# Nanobody variants against a Halieaceae tyrosine phosphatase

The most distinctive feature of this site is a single acidic side chain: a helical glutamate on the target, on which several binder side chains converge. The target is a protein-tyrosine-phosphatase from Halieaceae, and the binder is a nanobody. All structures and outcomes on this page are computed by models; none is measured in an experiment.

Target sequence: MMWFRPELRVLFVCTANVCRSPLAEAMLRHRLRAMGLGRRVQVRSAGTRVGQRGRRPDPRVVKVAGEAGVSLGRIRAAPLVPDMLANSDYVLVMDRGHLSDITVLMGDAPVPESVRLLGEYVSAETAEADIADPYFGHLEGFVEVFSQIDRALDGLVPDLQQRLRGSGLAL

Starting binder sequence: QVQLQESGGGLVQAGGSLRLSCAASGSIKFWIKLTWYRQAPGKQREWVATMFWSGRTKYASSVEGRFTLSRDNAKNTVYLQMNSLKPEDTAVYYCNLELVEAEYWGQGTQVTVSS

Folding the sequences together gives this model.
């Protein structure tokens, strides 16, 4: 079989996996495909507290993404499980609550260095790195979340490119 | 409960080097970031450098290329290597550790760079 496996695996995490993390998954996948990297980097998303598996993304997220030419495709809510943490090179969470949930999931084991706030890629100086849950707010909150993720991806993509150069795959 | 202890400050001639340490005591499973700030007499506190849990680092433009963060996981310690020191680097240096639900500050260590 002549199938290449991805060189990097990126996992976005939020609470229910219907707003922030599926949006981030779709936005990064969109960028990577435009750059010819879509087969080299696997992008997925999951939720720390998924009540109903297979839920579609929130219609407001689909609307905001669609206005920017980004399709959420067939993304469906999936619960975060420990194997996903172990199998990902990047575990990008949206806020401190997700870090707390992962700390609980890990128990006495240290949190993997792959786990980080997505907002880390925007600015260190601003200190606050949370991307807030827009669910209970107005449409403007979803636009702001899109903008925050977009700025974070401006920092993340160069980091991914540097890691891809360092992978050493001679293809 | 976490306690932070800075060390490594002192008096140095311009162009010299110092290495600051920020050692954390207590049980730490994860931290969001460790940040060095500095404050000169009569001035506002200034961000210097940050290390994230991932090991990624960021630096203020005034120190980039001269200051380097590193860490020793076995000792729960983050280091700030300060090279090519200038009189303008004279300040009290503070480390700040941000956890998920808490934030800790050290007491500060004096750095004095003479001409």
């Amino acid at each position: 079989m002549m199938w290449f496996r991805p060189e990097l695996r990126v996992l976005f995490v939020c609470t229910a996996n219907v707003c922030r993390s599926p949006l981030a998954e779709a936005m990064l996948r969109h960028r990577l495909r435009a750059m010819g990297l879509g087969r080299r980097v696997q992008v997925r998303s999951a939720g720390t507290r998924v009540g109903q598996r297979g839920r579609r993304p929130d219609p407001r997220v689909v609307k905001v993404a669609g206005e920017a030419g980004v399709s959420l495709g067939r993304i469906r809510a999936a619960p975060l499980v420990p194997d996903m943490l172990a199998n990902s090179d990047y575990v990008l969470v949206m806020d401190r609550g997700h870090l707390s949930d992962i700390t609980v999931l890990m128990g006495d084991a240290p949190v993997p260095e792959s786990v980080r706030l997505l907002g880390e890629y925007v600015s260190a100086e601003t200190a606050e790195a949370d991307i807030a849950d827009p669910y209970f707010g107005h449409l403007e909150g979803f636009v702001e979340v899109f903008s925050q993720i977009d700025r974070a991806l401006d920092g993340l993509v160069p980091d991914l490119q540097q890691r891809l150069r360092g992978s050493g795959l001679a293809l | 409960q976490v306690q932070l202890q800075e060390s490594g400050g002192g008096l140095v001639q311009a162009g010299g080097s110092l290495r600051l340490s920020c050692a954390a005591s207590g049980s730490i499973k994860f931290w969001i970031k460790l940040t060095w700030y500095r404050q000169a007499p009569g001035k506002q506190r200034e961000w210097v450098a940050t290390m994230f849990w991932s090991g990624r680092t960021k630096y203020a433009s005034s120190v980039e290329g001269r200051f380097t963060l590193s860490r020793d996981n076995a000792k729960n310690t983050v280091y700030l290597q300060m090279n090519s020191l200038k009189p303008e680097d004279t300040a009290v240096y503070y480390c700040n550790l941000e956890l998920v639900e808490a934030e800790y500050w050290g007491q500060g260590t004096q750095v004095t760079v003479s001409s």

Numbering runs sequentially along each chain, so binder positions do not follow the usual antibody schemes.

The glutamate is target Glu120. In the starting model, binder Phe52, Ser54 and Arg56, all in CDR2, meet it. Around it, CDR1 residues Phe30 and Ile32 lie against target Leu99, CDR3 residue Glu98 pairs with target Arg96, and framework Trp47 and CDR2 Lys58 cover the loop at target Ala124.

Each variant below is compared with the baseline, meaning the best design so far. A variant predicted to bind better becomes the new baseline; any other is set aside.

## 1. p.Ile32Thr with p.Ala102Gly

Ile32, in CDR1, contacts target Arg96 and Leu99. Ala102, in CDR3, has no lasting contact with the target. This variant changes both.

The target is predicted to associate more readily with this variant than with the baseline, so both mutations are carried forward. Thr32 keeps both of its neighbors and Gly102 still touches nothing. Elsewhere, Lys58 gains a hydrogen bond to the backbone of target Thr126, while Arg56 loses its salt bridge with Glu120. The contacts do not show which mutation helps.

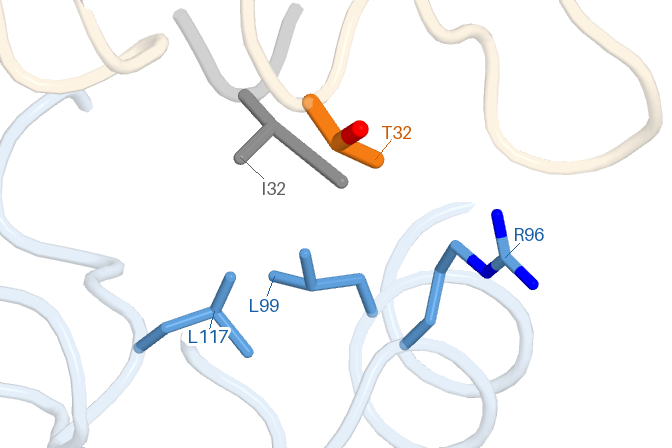
Close-up of p.Ile32Thr near target Arg96, Leu99 and Leu117, with the old side chain gray, the new one orange and the target's residues blue. Here and below, any dashes link polar atoms that lie close in one sampled model; the text counts only contacts that most of the models share.

## 2. p.Ser54Met

Ser54 sits in CDR2, where it lies against target Arg116 and hydrogen-bonds to Glu120. The mutation replaces this small polar side chain with a long, greasy one.

The binder with p.Ser54Met is predicted to underperform the baseline by a wide margin. The model does not place Met54 reliably, so no new contacts can be assigned. A likely reason is that methionine cannot replace serine's side-chain hydrogen bond to Glu120.

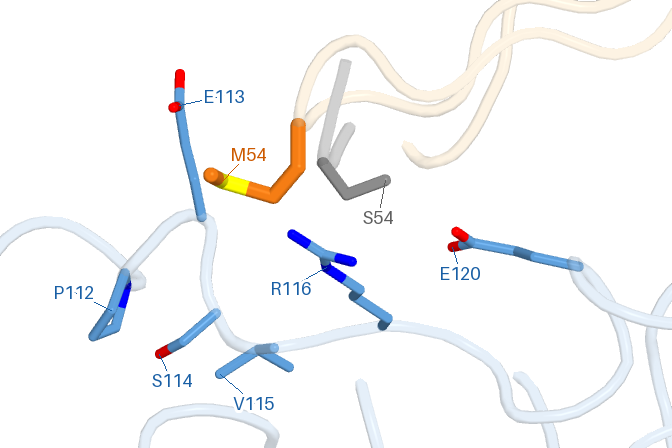
Close-up of p.Ser54Met, laid onto the earlier design's pose, near target Arg116 and Glu120.

## 3. p.Lys58Asn

Lys58, in CDR2, hydrogen-bonds to the backbone of target Val122 and Thr126. The mutation keeps a polar side chain but makes it shorter and uncharged.

The p.Lys58Asn variant's predicted binding to the target falls far below the baseline's. Asn58 hydrogen-bonds to the backbone of Glu120 instead, giving up both earlier partners. The shorter side chain probably cannot span the same distance.

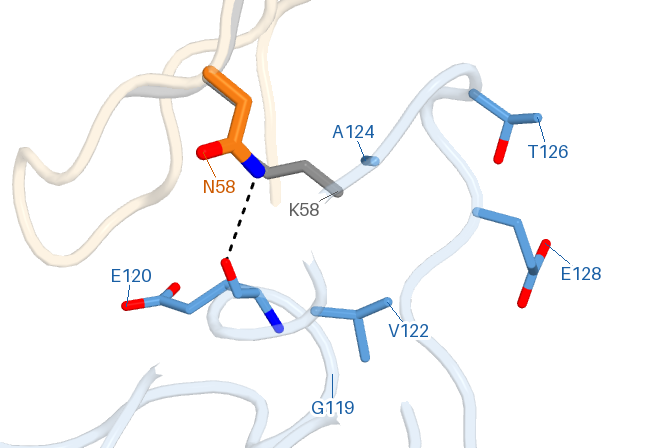
Close-up of p.Lys58Asn near target Glu120, Val122 and Thr126.

## 4. p.Phe30Leu with p.Glu98Tyr

Phe30, in CDR1, covers target Leu99, Thr103 and Val111. Glu98, in CDR3, forms a salt bridge with target Arg96. One mutation trims an aromatic side chain; the other swaps an acid for an aromatic.

Relative to the baseline, the pair makes the nanobody a far poorer predicted binder of the target. Leu30 keeps only Leu99. Tyr98 still contacts and hydrogen-bonds to Arg96, but has no negative charge to offer it. Either loss could contribute, and this variant cannot separate them.

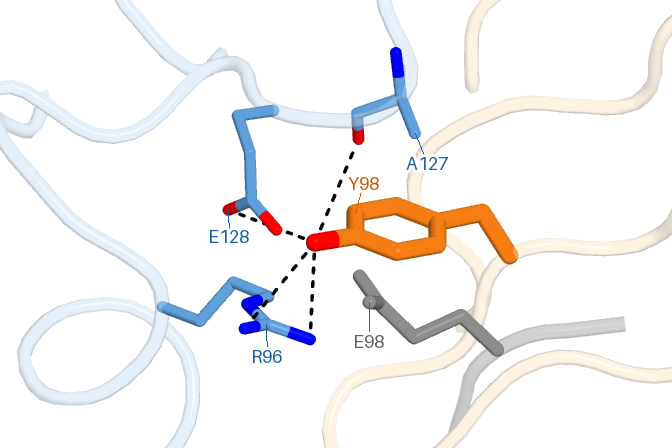
Close-up of p.Glu98Tyr near target Arg96, Ala127 and Glu128.

## 5. p.Arg56His with p.Glu98Leu

Arg56, in CDR2, contacts target Glu120 and Tyr121, hydrogen-bonds to the backbone of Glu120 and forms a salt bridge with Asp159. Glu98 again pairs with Arg96. Both residues change here.

The target is predicted to associate far less readily with this variant than with the baseline. His56 keeps Glu120, now through a hydrogen bond to its side chain, but loses Tyr121 and Asp159. Leu98 still touches Arg96 without the salt bridge. New contacts from Lys33 to the backbone of Ala127 and from Phe52 to Leu117 do not make up the difference. Weaker charge pairing is a plausible cause, though the two mutations' shares are unknown.

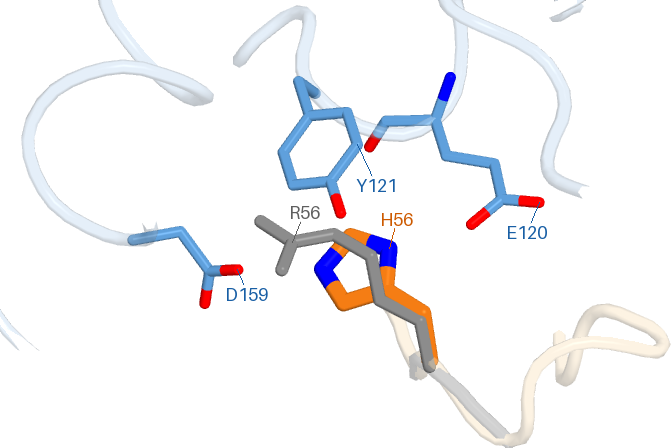
Close-up of p.Arg56His near target Glu120, Tyr121 and Asp159.

## 6. p.Lys33Ser with p.Ser54Asn

Lys33, in CDR1, makes only slight contact with target Ala127. Ser54 still lies against Arg116 and hydrogen-bonds to Glu120. The first mutation shortens a charged side chain; the second enlarges a polar one.

The binder with both mutations is predicted to fall far short of the baseline. Neither new residue has a dependable modelled position. Asparagine's extra size may fit poorly where serine sits, but the change at Lys33 is not ruled out as a contributor.

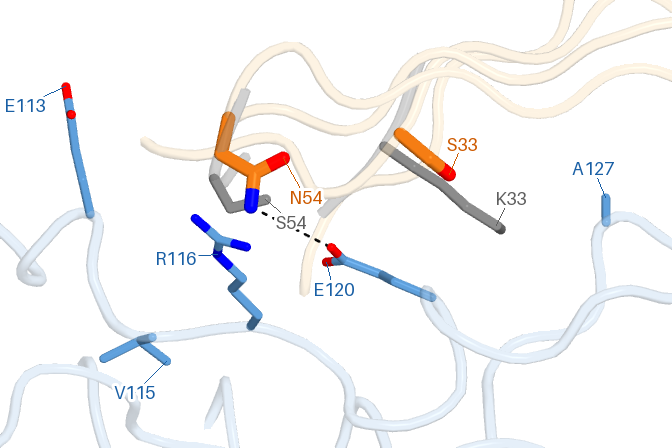
Close-up of p.Ser54Asn and p.Lys33Ser near target Arg116, Glu120 and Ala127.

## 7. p.Arg56Tyr

This variant changes Arg56 alone. The arginine contacts target Glu120 and Tyr121, hydrogen-bonds to the backbone of Glu120 and pairs with Asp159. Tyrosine brings an aromatic ring but no positive charge.

The p.Arg56Tyr variant's predicted binding to the target is worse than the baseline's. Tyr56 keeps contact with Glu120 only. The lost positive charge, in a spot flanked by two target acids, is the likely reason.

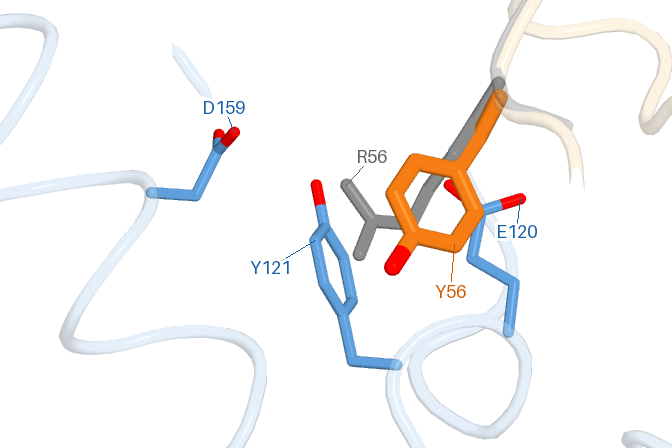
Close-up of p.Arg56Tyr near target Glu120, Tyr121 and Asp159.

## 8. p.Trp53Arg

Trp53, in CDR2, grazes target Val111, Pro112, Glu113 and Val115 without settling on any of them. The mutation exchanges this bulky aromatic for a long, positively charged side chain.

Relative to the baseline, p.Trp53Arg makes the nanobody a better predicted binder of the target, and it is carried forward. Arg53 hydrogen-bonds to the backbone of Val111 and Val115, while Ser61 loses a hydrogen bond to Glu125. Defined polar contacts probably serve better here than tryptophan's loose ones.

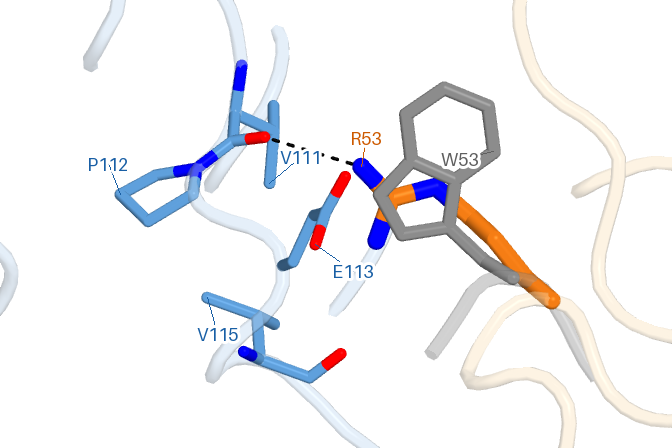
Close-up of p.Trp53Arg near target Val111, Pro112, Glu113 and Val115.

## 9. p.Lys29Arg with p.Thr57Lys

Lys29, in CDR1, and Thr57, in CDR2, both lack a lasting contact with the target in the baseline. One mutation preserves positive charge; the other adds it.

The target is predicted to associate with this variant about as readily as with the baseline, which stays in place. Arg29 hydrogen-bonds to the backbone of target Gly107, and Lys57 remains free of the target. The extra hydrogen bond brings no visible gain, perhaps because it lies at the edge of the interface.

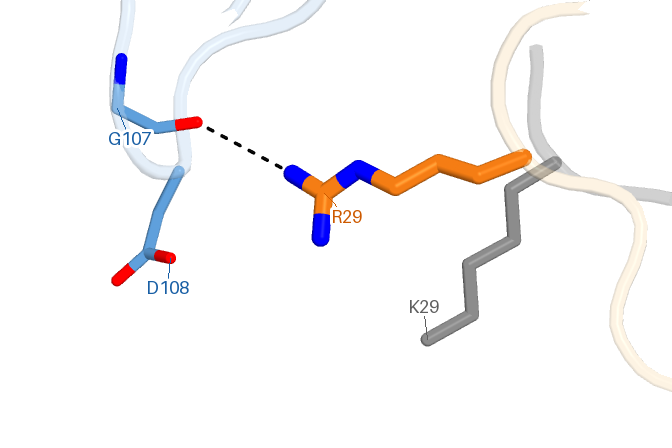
Close-up of p.Lys29Arg near target Gly107 and Asp108.

## 10. p.Glu101Trp

Glu101, in CDR3, makes slight contact with target Ser100. The mutation puts a large aromatic in place of a charged side chain.

The binder with p.Glu101Trp is predicted to underperform the baseline. Trp101 finds no stable partner on the target. Ser61 gains a hydrogen bond to Glu125, but Phe30 loses Leu99. The added bulk may disturb the neighboring contacts without earning any of its own.

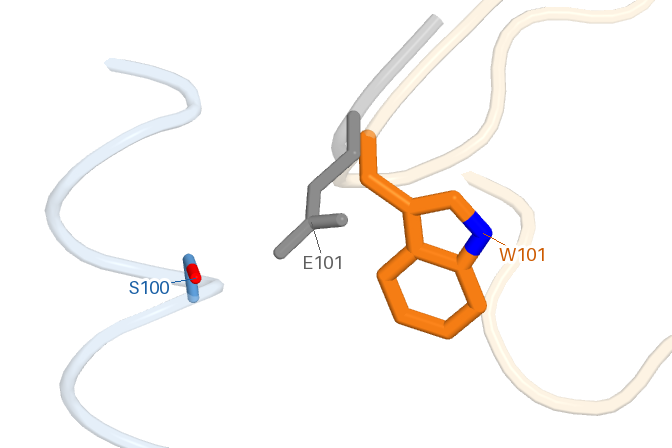
Close-up of p.Glu101Trp near target Ser100.

## 11. p.Ser54Tyr with p.Glu98Ala

Ser54 contacts target Arg116 and hydrogen-bonds to Glu120, and Glu98 forms its salt bridge with Arg96. One mutation adds a large ring, and the other removes a charged side chain.

This variant's predicted binding to the target is far below the baseline's. The model gives no trustworthy placement for either new residue. Tyrosine's size at position 54 and the missing charge at 98 are both plausible causes, and they cannot be told apart here.

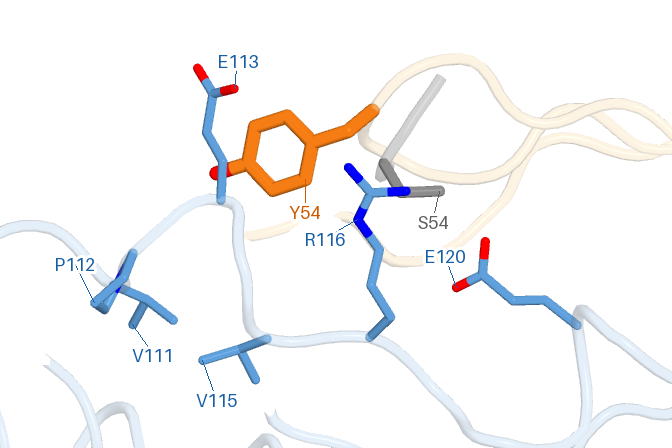
Close-up of p.Ser54Tyr near target Val111, Arg116 and Glu120.

## 12. p.Lys29Arg with p.Thr32Ile

Lys29 again has no steady partner, and Thr32 contacts target Leu99. The second mutation restores the isoleucine of the starting design.

Relative to the baseline, the two mutations make the nanobody a better predicted binder of the target, and both are carried forward. Arg29 still lacks a lasting contact, Ile32 stays against Leu99, and Ser61 gains a hydrogen bond to Glu125. Isoleucine's greasier side chain may suit Leu99, but the contacts do not settle which mutation matters.

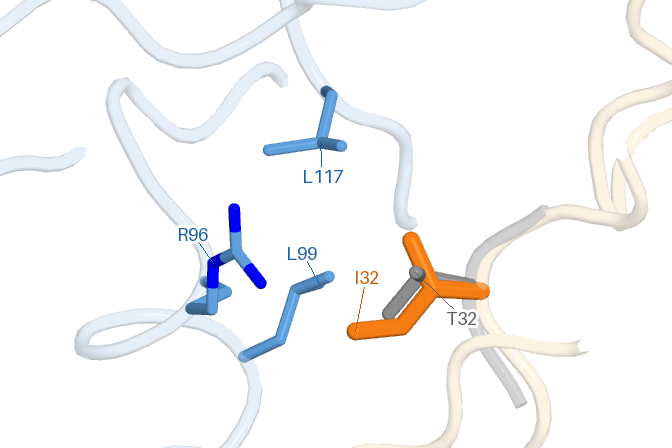
Close-up of p.Thr32Ile near target Arg96, Leu99 and Leu117.

## 13. p.Phe52Leu with p.Lys58Phe

Phe52, in CDR2, covers target Glu120 and Ala129. Lys58 hydrogen-bonds to the backbone of Val122 and Thr126. One mutation removes an aromatic ring, and the other puts a ring where the charge was.

The target is predicted to associate far less readily with this variant than with the baseline. Neither new side chain is placed with confidence. Phenylalanine cannot supply lysine's hydrogen bonds, though the change at position 52 may also contribute.

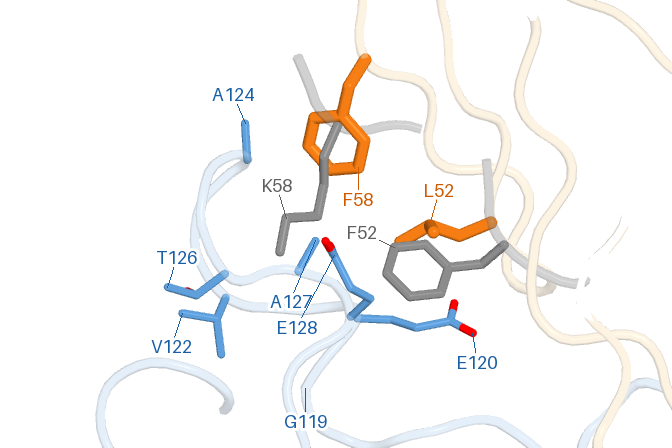
Close-up of p.Lys58Phe and p.Phe52Leu near target Glu120, Val122, Thr126 and Ala129.

## 14. p.Thr35Phe

Thr35, at the end of CDR1, contacts target Ala127. The mutation replaces a small side chain with a large aromatic.

The binder with p.Thr35Phe is predicted to perform far worse than the baseline. Phe35 contacts Glu125 and Thr126 instead. Lys33 gains hydrogen bonds to the backbone of Ser123 and Thr126, but Trp47 loses Thr126 and Ala127. The larger ring probably pushes Trp47 off this loop.

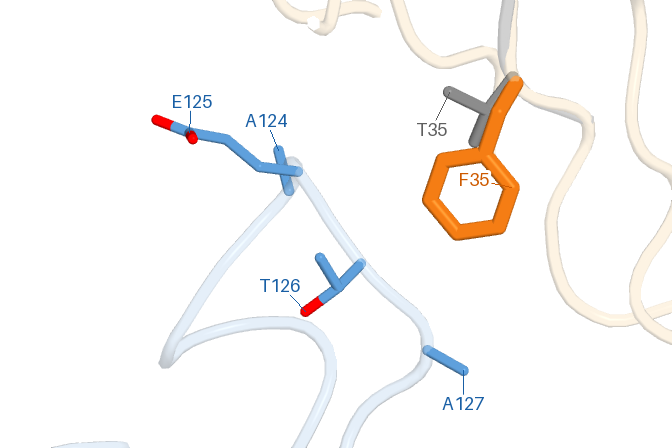
Close-up of p.Thr35Phe, with the old binder laid onto the new pose, near target Ala124, Glu125, Thr126 and Ala127.

## 15. p.Phe30Gly with p.Phe52Trp

Phe30 covers target Leu99, Thr103 and Val111, and Phe52 covers Glu120 and Ala129. One mutation deletes a side chain, and the other enlarges an aromatic.

This variant's predicted binding to the target drops far below the baseline's. Gly30 touches nothing, while Trp52 keeps both of its partners. Arg53 moves against Leu99 and Val111, and Ile32 trades Leu99 for Leu117. The missing ring at position 30 is the more visible loss, but p.Phe52Trp is not cleared.

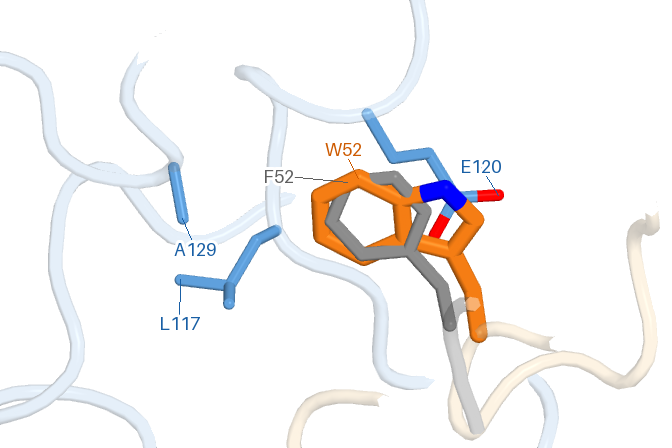
Close-up of p.Phe52Trp near target Leu117, Glu120 and Ala129.

## 16. p.Phe52Tyr with p.Arg53Phe

Phe52 contacts target Glu120 and Ala129, and Arg53 hydrogen-bonds to the backbone of Val111. The first mutation adds a hydroxyl, and the second exchanges charge for an aromatic ring.

Relative to the baseline, the pair makes the nanobody a poorer predicted binder of the target. Tyr52 keeps both contacts and adds a hydrogen bond to the backbone of Ala127. Phe53 still touches Val111 but cannot hydrogen-bond through its side chain, which may explain the result.

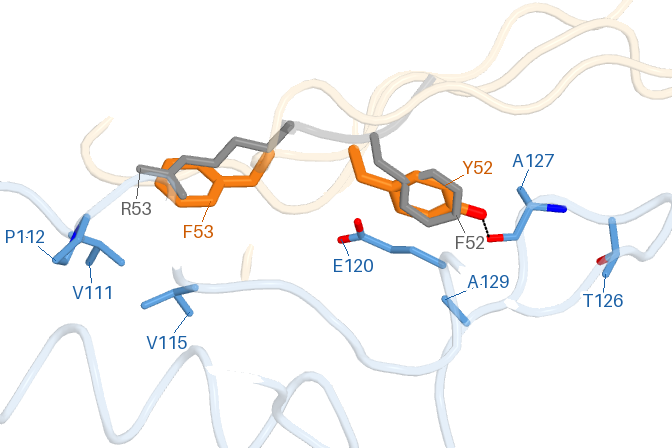
Close-up of p.Arg53Phe and p.Phe52Tyr near target Val111, Glu120, Ala127 and Ala129.

## 17. p.Glu98Trp with p.Val100Ser

Glu98 forms the salt bridge with target Arg96, and Val100, also in CDR3, contacts Leu99 and Ser100. The variant replaces an acid with a large aromatic and a greasy side chain with a small polar one.

The target is predicted to associate far less readily with this variant than with the baseline. Trp98 lies against Arg96 without a salt bridge, and Ser100 of the binder keeps only Ser100 of the target. Lost charge pairing and lost greasy contact are both possible causes.

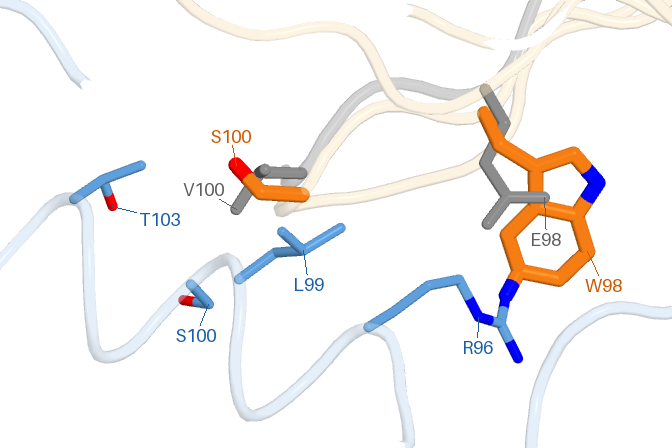
Close-up of p.Val100Ser and p.Glu98Trp near target Arg96, Leu99 and Ser100.

## 18. p.Phe52Arg

Phe52 contacts target Glu120 and Ala129. This mutation, made alone, replaces the ring with a positively charged side chain.

The binder with p.Phe52Arg is predicted to do far worse than the baseline. Arg52 stays near Glu120 but loses Ala129, and both Thr35 and Trp47 lose Ala127. A charge near Glu120 apparently does not compensate for the missing aromatic surface.

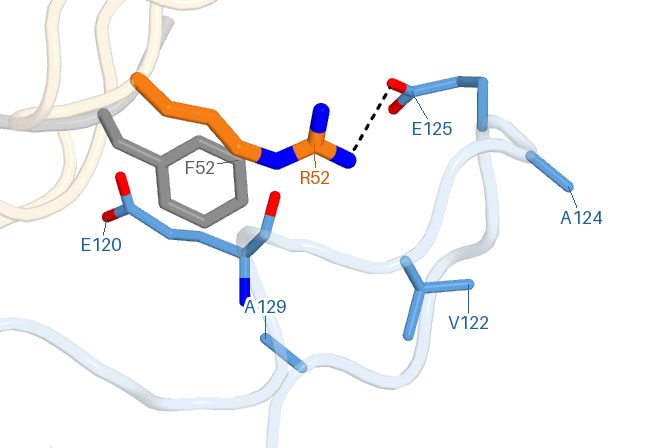
Close-up of p.Phe52Arg near target Glu120, Ala124 and Ala129.

## The best design

The best design is the variant from section 12. It differs from the start by p.Lys29Arg, p.Trp53Arg and p.Ala102Gly, with isoleucine back at position 32, and is predicted to bind far better than the start.

Best binder sequence: QVQLQESGGGLVQAGGSLRLSCAASGSIRFWIKLTWYRQAPGKQREWVATMFRSGRTKYASSVEGRFTLSRDNAKNTVYLQMNSLKPEDTAVYYCNLELVEGEYWGQGTQVTVSS

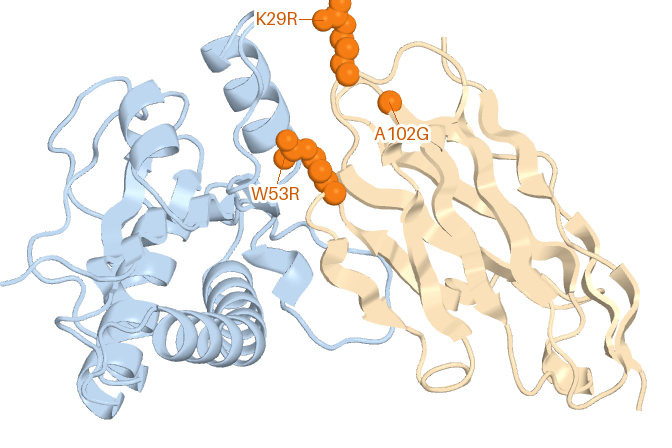
The whole complex, with the target pale blue, the binder pale orange and the side chains that differ from the start as orange spheres.

## What this target wants from a binder

The predictions favor a CDR2 that surrounds target Glu120 with distinct side chains. Position 54 favors a small serine: methionine fails alone, and asparagine and tyrosine fail in pairs. Position 56 favors arginine near Glu120 and Asp159. Position 58 favors lysine, long enough to reach the backbone of Val122 and Thr126. Position 52 favors an aromatic; arginine there is strongly disfavored, while tyrosine and tryptophan are tested only alongside other mutations. At position 53, arginine is favored over tryptophan.

In CDR1, a small threonine at position 35 leaves room for Trp47 on the Glu125–Ala127 loop. Phe30 appears to matter for covering Leu99, Thr103 and Val111, though both of its replacements come in pairs. Position 32 tolerates isoleucine or threonine.

In CDR3, an acid at position 98 suits target Arg96. Four replacements all do far worse, but always with a second mutation, so this lesson is strong only in its consistency. Val100 carries similar doubt. The predictions advise against bulk at positions 35, 54 and 101, and against giving up the charges at 56 and 58.